Biochemist: The target is a surface-adhesin E family protein from Luteimonas, possibly a single domain of it: MTRLPPLLASLALLVTVAHTAQAARWLHVATTPGETVVEIDADAISGSGEQVQVWVRYLFGPDAGRVVAGQVAHQAVTLTRVDCGTRSSGVLESGYHDASGRVLRRQAYDAPRMEPIRQGSTMEAVAEQVCG

The starting binder is a nanobody, numbered sequentially along its chain: QVQLQESGGGSVQAGGSLKLSCAASGRSVSNGIWGWFRQAPGQDREFVATINAIGKTNYADSVKGRFTISRDNAKNTGYLQMNSLKPEDTAVYYCAAEVFDTSGFPPFDWYWGQGTQVTVSS

Where does it sit?

Structural biologist: All the structures and outcomes here are computed predictions, untested by experiment. CDR3 lies across target strands carrying T32, T36, Y58, F60 and Y96, and forms salt bridges with target R66 and R118. CDR1 and CDR2 meet the target's D63 to V67 stretch.

Biochemist: What do I54L in CDR2 and F105S in CDR3 do together?

Structural biologist: That variant ranks higher and becomes the parent, the design that further changes build on. L54 keeps the contact with target G65 and adds V67. F105 rests against target R113 and E115, whereas serine hydrogen-bonds to the backbone of target V91 and R113. Either change could account for the gain.

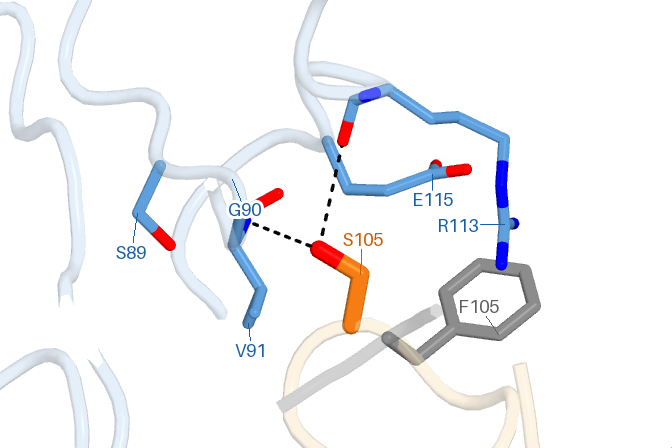
F105S beside target V91, R113 and E115, with the old side chain gray, the new one orange and target residues blue. Here and below, any dashes link polar atoms that lie close in one sampled model; the text counts only contacts that most of the models share.

Biochemist: And I33T in CDR1 with Y111K in CDR3?

Structural biologist: It ranks far lower. In the parent, I33 grazes target A64 and R66, while Y111 lies against target R118. The variant cannot be placed reliably, so repulsion between the lysine and that arginine is only a guess.

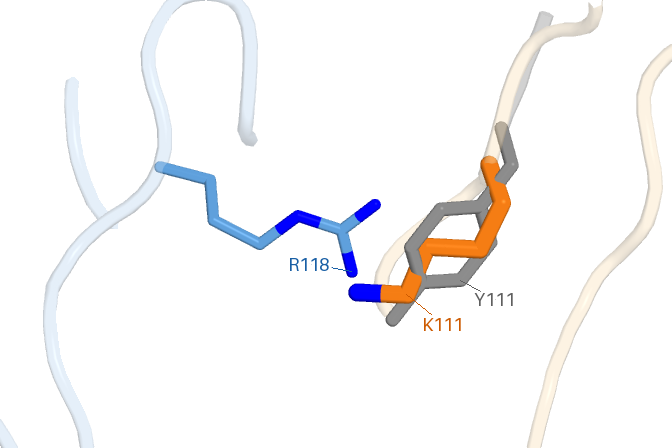
Y111K with target R118.

Biochemist: How about F100Y and Y111L, both in CDR3?

Structural biologist: The pair is predicted to bind far worse. F100 nestles against target R66, V68 and Y96, but tyrosine only brushes R66, perhaps because its hydroxyl fits poorly there. L111 still meets target R118. The binder shifts, and its T102 loses target Y96 and R105.

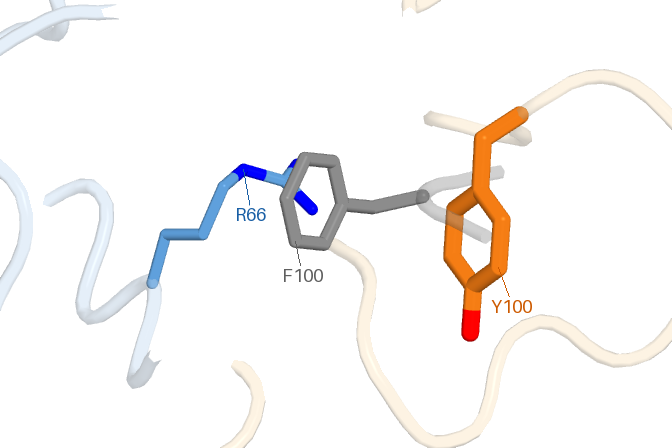
F100Y near target R66, with the old binder laid onto the new pose.

Biochemist: What about I33Y with F108N in CDR3?

Structural biologist: This variant is inferior by the score. Y33 gains contacts with target G34, A64 and R66 and a hydrogen bond to the D63 backbone. N108 hydrogen-bonds to target T36 and keeps Y58, but gives up the phenylalanine's packing against T32 and R66. Losing the ring may outweigh the additions.

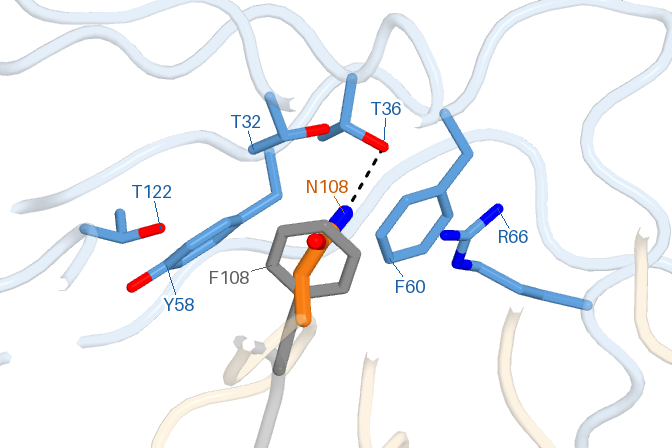
F108N among target T32, T36, Y58 and R66.

Biochemist: And S105G with F108Y?

Structural biologist: It ranks lower. Glycine lacks the hydroxyl that bonds to the backbone of target V91 and R113, and may loosen the loop. Y108 adds a hydrogen bond to target T32 but loses R66, and binder P106 leaves target M123. The two changes' effects cannot be separated.

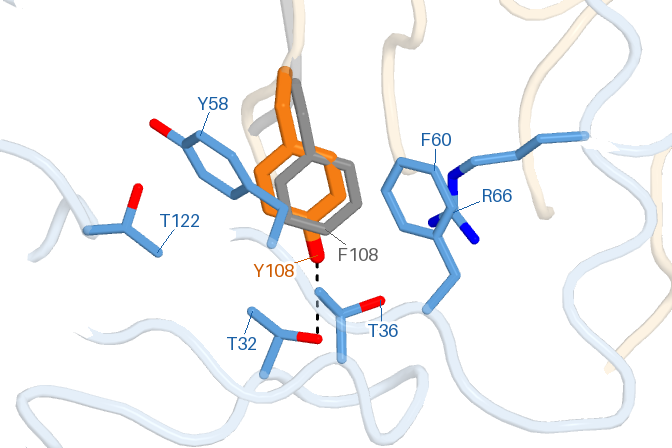
F108Y among target T32, T36, Y58 and R66.

Biochemist: What does N52S in CDR2 do alone?

Structural biologist: It is predicted to bind better and is carried forward. Serine, like asparagine, bonds to the target's D63 backbone and touches A64. The differences lie elsewhere: binder N31 gains hydrogen bonds with target R66 and V67, although binder L54 loses target G65 and binder T102 loses its bond to target R105. The shorter side chain may let CDR1 settle closer.

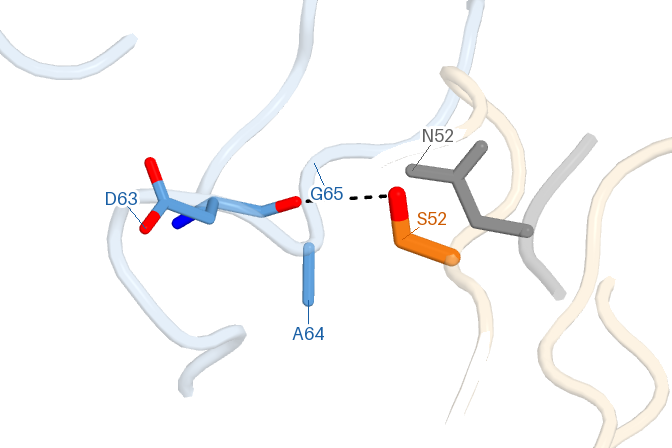
N52S beside target D63, A64 and G65.

Biochemist: What about S52Y with T102V in CDR3?

Structural biologist: It ranks about level, so the parent stays. Y52 lies against target D63 and A64 without serine's hydrogen bond. V102 retains target V68 and Y96, adds packing against R105, and bonds to Y96 through its own backbone. Gains and losses may cancel, or both changes may be neutral.

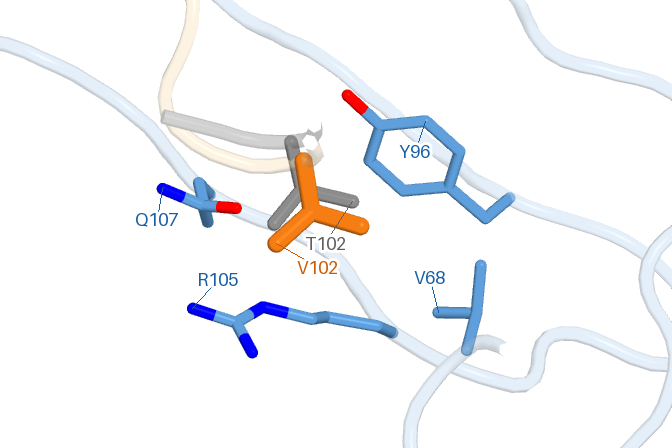
T102V with target V68, Y96, R105 and Q107.

Biochemist: And S52W with D109G in CDR3?

Structural biologist: That variant is far inferior by the score. Its placement is too uncertain to read new contacts. Glycine removes the charge that pairs with target R118, and tryptophan replaces the hydroxyl that bonds to the target's D63 backbone. Either could be responsible.

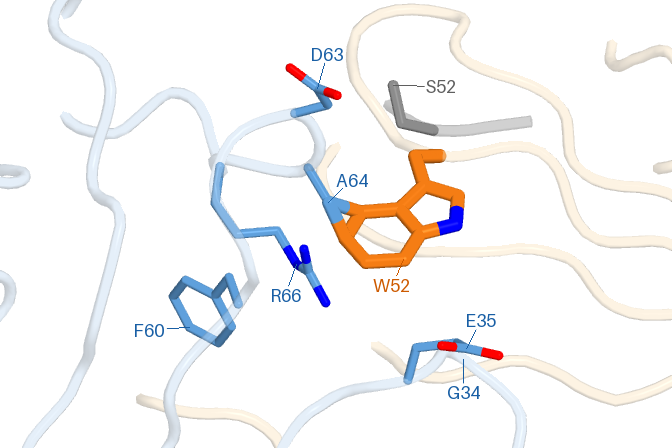
S52W near target D63, A64 and R66.

Biochemist: How do F100L and S105A fare?

Structural biologist: Together they rank lower. L100 only skims target Y96, where phenylalanine fits against F60, R66, V68 and Y96. Alanine cannot make serine's bonds to the target backbone. The binder moves, and its K56 loses the salt bridge with target D63, suggesting that one or both original residues help set the pose.

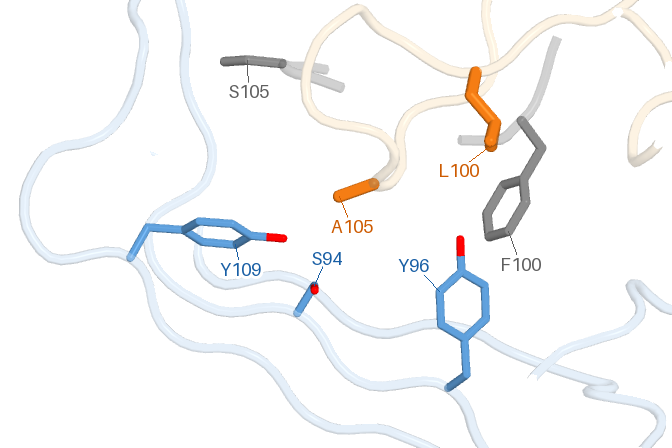
S105A and F100L near target S94, Y96 and Y109, with the old binder laid onto the new pose.

Biochemist: What about Y111V by itself?

Structural biologist: Predicted binding is far worse. Valine hardly reaches target R118, and binder N31, E98 and T102 also lose contacts. An aromatic face suits arginine's flat, charged end, which may explain why the variants with lysine or leucine here also fall.

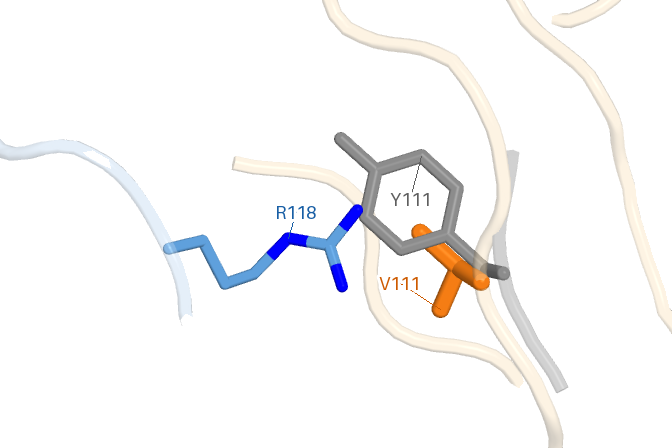
Y111V with target R118.

Biochemist: And N31M in CDR1?

Structural biologist: It ranks far lower. N31 packs against and hydrogen-bonds with target R66 and V67, while methionine makes only glancing contact and has no side-chain amide to offer the V67 backbone. Binder E98 also loses its bonds to target T32 and G34, so the disturbance seems to spread.

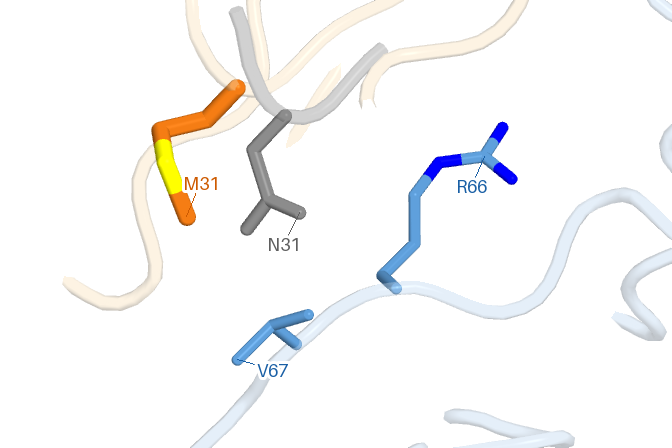
N31M beside target R66 and V67.

Biochemist: What happens with L54W?

Structural biologist: By the score, it is far inferior. Tryptophan keeps leucine's contact with target V72, adds V67 and bonds to the G65 backbone. However, binder N31 loses its bond to target R66, and binder E98 its bonds to target T32 and G34. Accommodating the large ring may pull more valuable contacts apart.

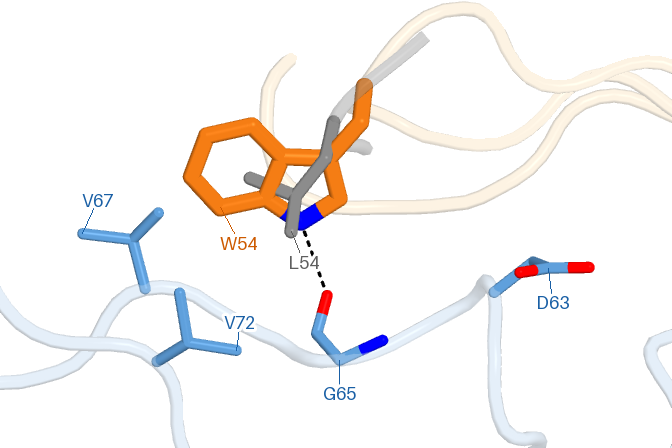
L54W near target G65, V67 and V72.

Biochemist: How about E98F and W110I in CDR3?

Structural biologist: The variant is expected to bind far worse, and no dependable pose emerges. In the parent, E98 forms a salt bridge with target R66 and hydrogen-bonds to T32, T36 and the G34 backbone, while W110 covers target T32 and P33. Phenylalanine cannot sustain that polar network, though W110I may contribute too.

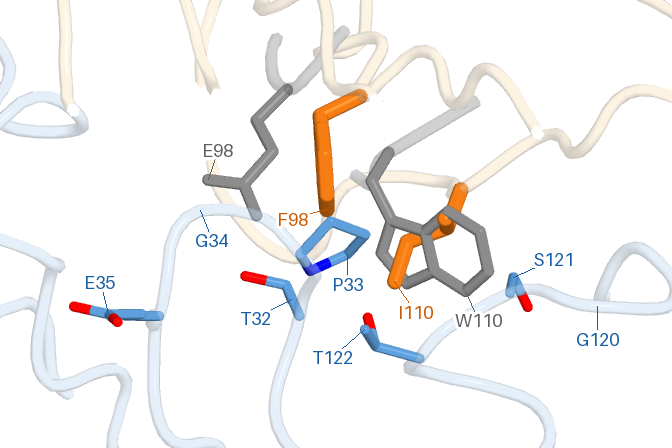
E98F and W110I with target T32, P33, G34 and T122.

Biochemist: And G104V with W110H, in the same loop?

Structural biologist: This one is superior by the score and becomes the parent. Histidine preserves tryptophan's packing against target T32 and P33, and its backbone still bonds to R118. G104 grazes target R113, while valine has no consistent partner. Binder Q1 gains target R118, binder T102 regains target R105, and binder S105 packs against target V91 but loses its bond to R113. The contacts do not reveal which change helps.

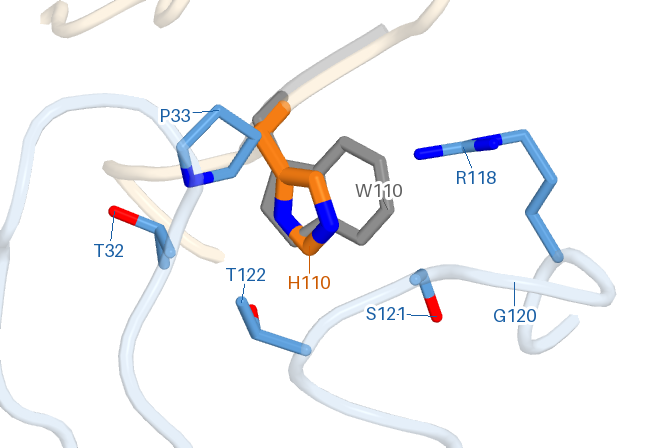
W110H beside target T32, P33 and R118.

Biochemist: What does L54N do?

Structural biologist: It ranks lower. Asparagine gives up target V72 and merely brushes D63, and binder Q1 loses target R118. Taken with the tryptophan result, this suggests that a medium-sized hydrophobic side chain suits the position.

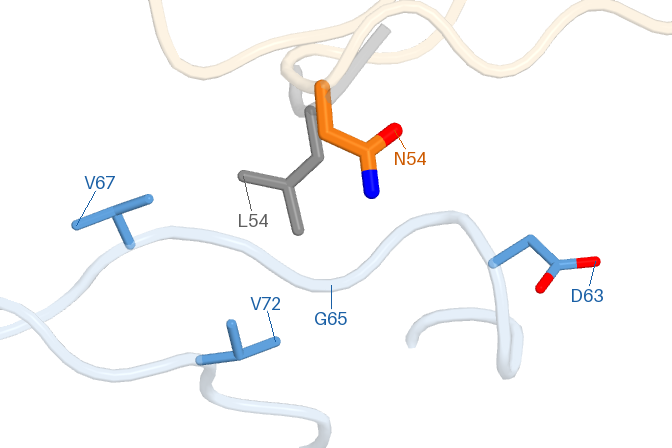
L54N near target D63, G65, V67 and V72.

Biochemist: And F100I?

Structural biologist: It is predicted to bind far worse. Isoleucine touches the same target residues, F60, R66, V68 and Y96, so its partners alone do not explain the drop. Elsewhere, binder N31 trades contacts with target R66 for a backbone bond with V67. A flat ring may fill this site better than a branched chain.

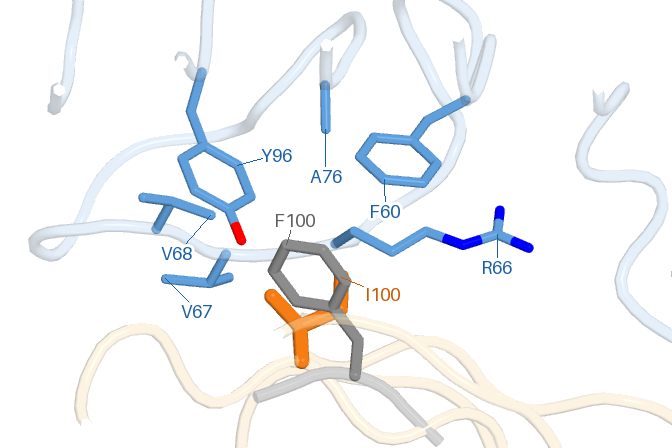
F100I among target F60, R66, V68 and Y96.

Biochemist: Which design comes out best overall?

Structural biologist: The one carrying N52S, I54L, G104V, F105S and W110H. It ranks far higher than the start, with a confidently predicted interface: QVQLQESGGGSVQAGGSLKLSCAASGRSVSNGIWGWFRQAPGQDREFVATISALGKTNYADSVKGRFTISRDNAKNTGYLQMNSLKPEDTAVYYCAAEVFDTSVSPPFDHYWGQGTQVTVSS

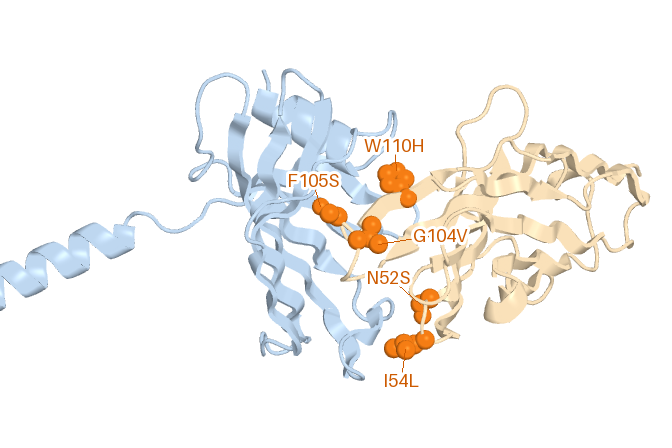
The final complex, with the target pale blue, the binder pale orange and side chains that differ from the start as orange spheres.

Biochemist: So what does this target want from a binder?

Structural biologist: The predictions favor aromatic CDR3 anchors: F100 against target F60, R66, V68 and Y96, and Y111 against target R118. They also seem to favor binder F108 over target T32, T36 and Y58, and the binder's acidic E98 and D109 opposite target R66 and R118, though these three are only ever changed alongside another residue.

Around that core, they favor compact polar binder residues that bond to the target backbone, namely N31, S52 and, less certainly, S105, plus leucine at binder position 54. Histidine can serve at binder position 110, at least alongside V104.

They disfavor aliphatic replacements for the rings at 100 and 111, methionine at 31, and a very bulky or small polar residue at 54. Extra local contacts appear to be a poor trade when they disturb the hydrogen bonds of binder N31 and E98.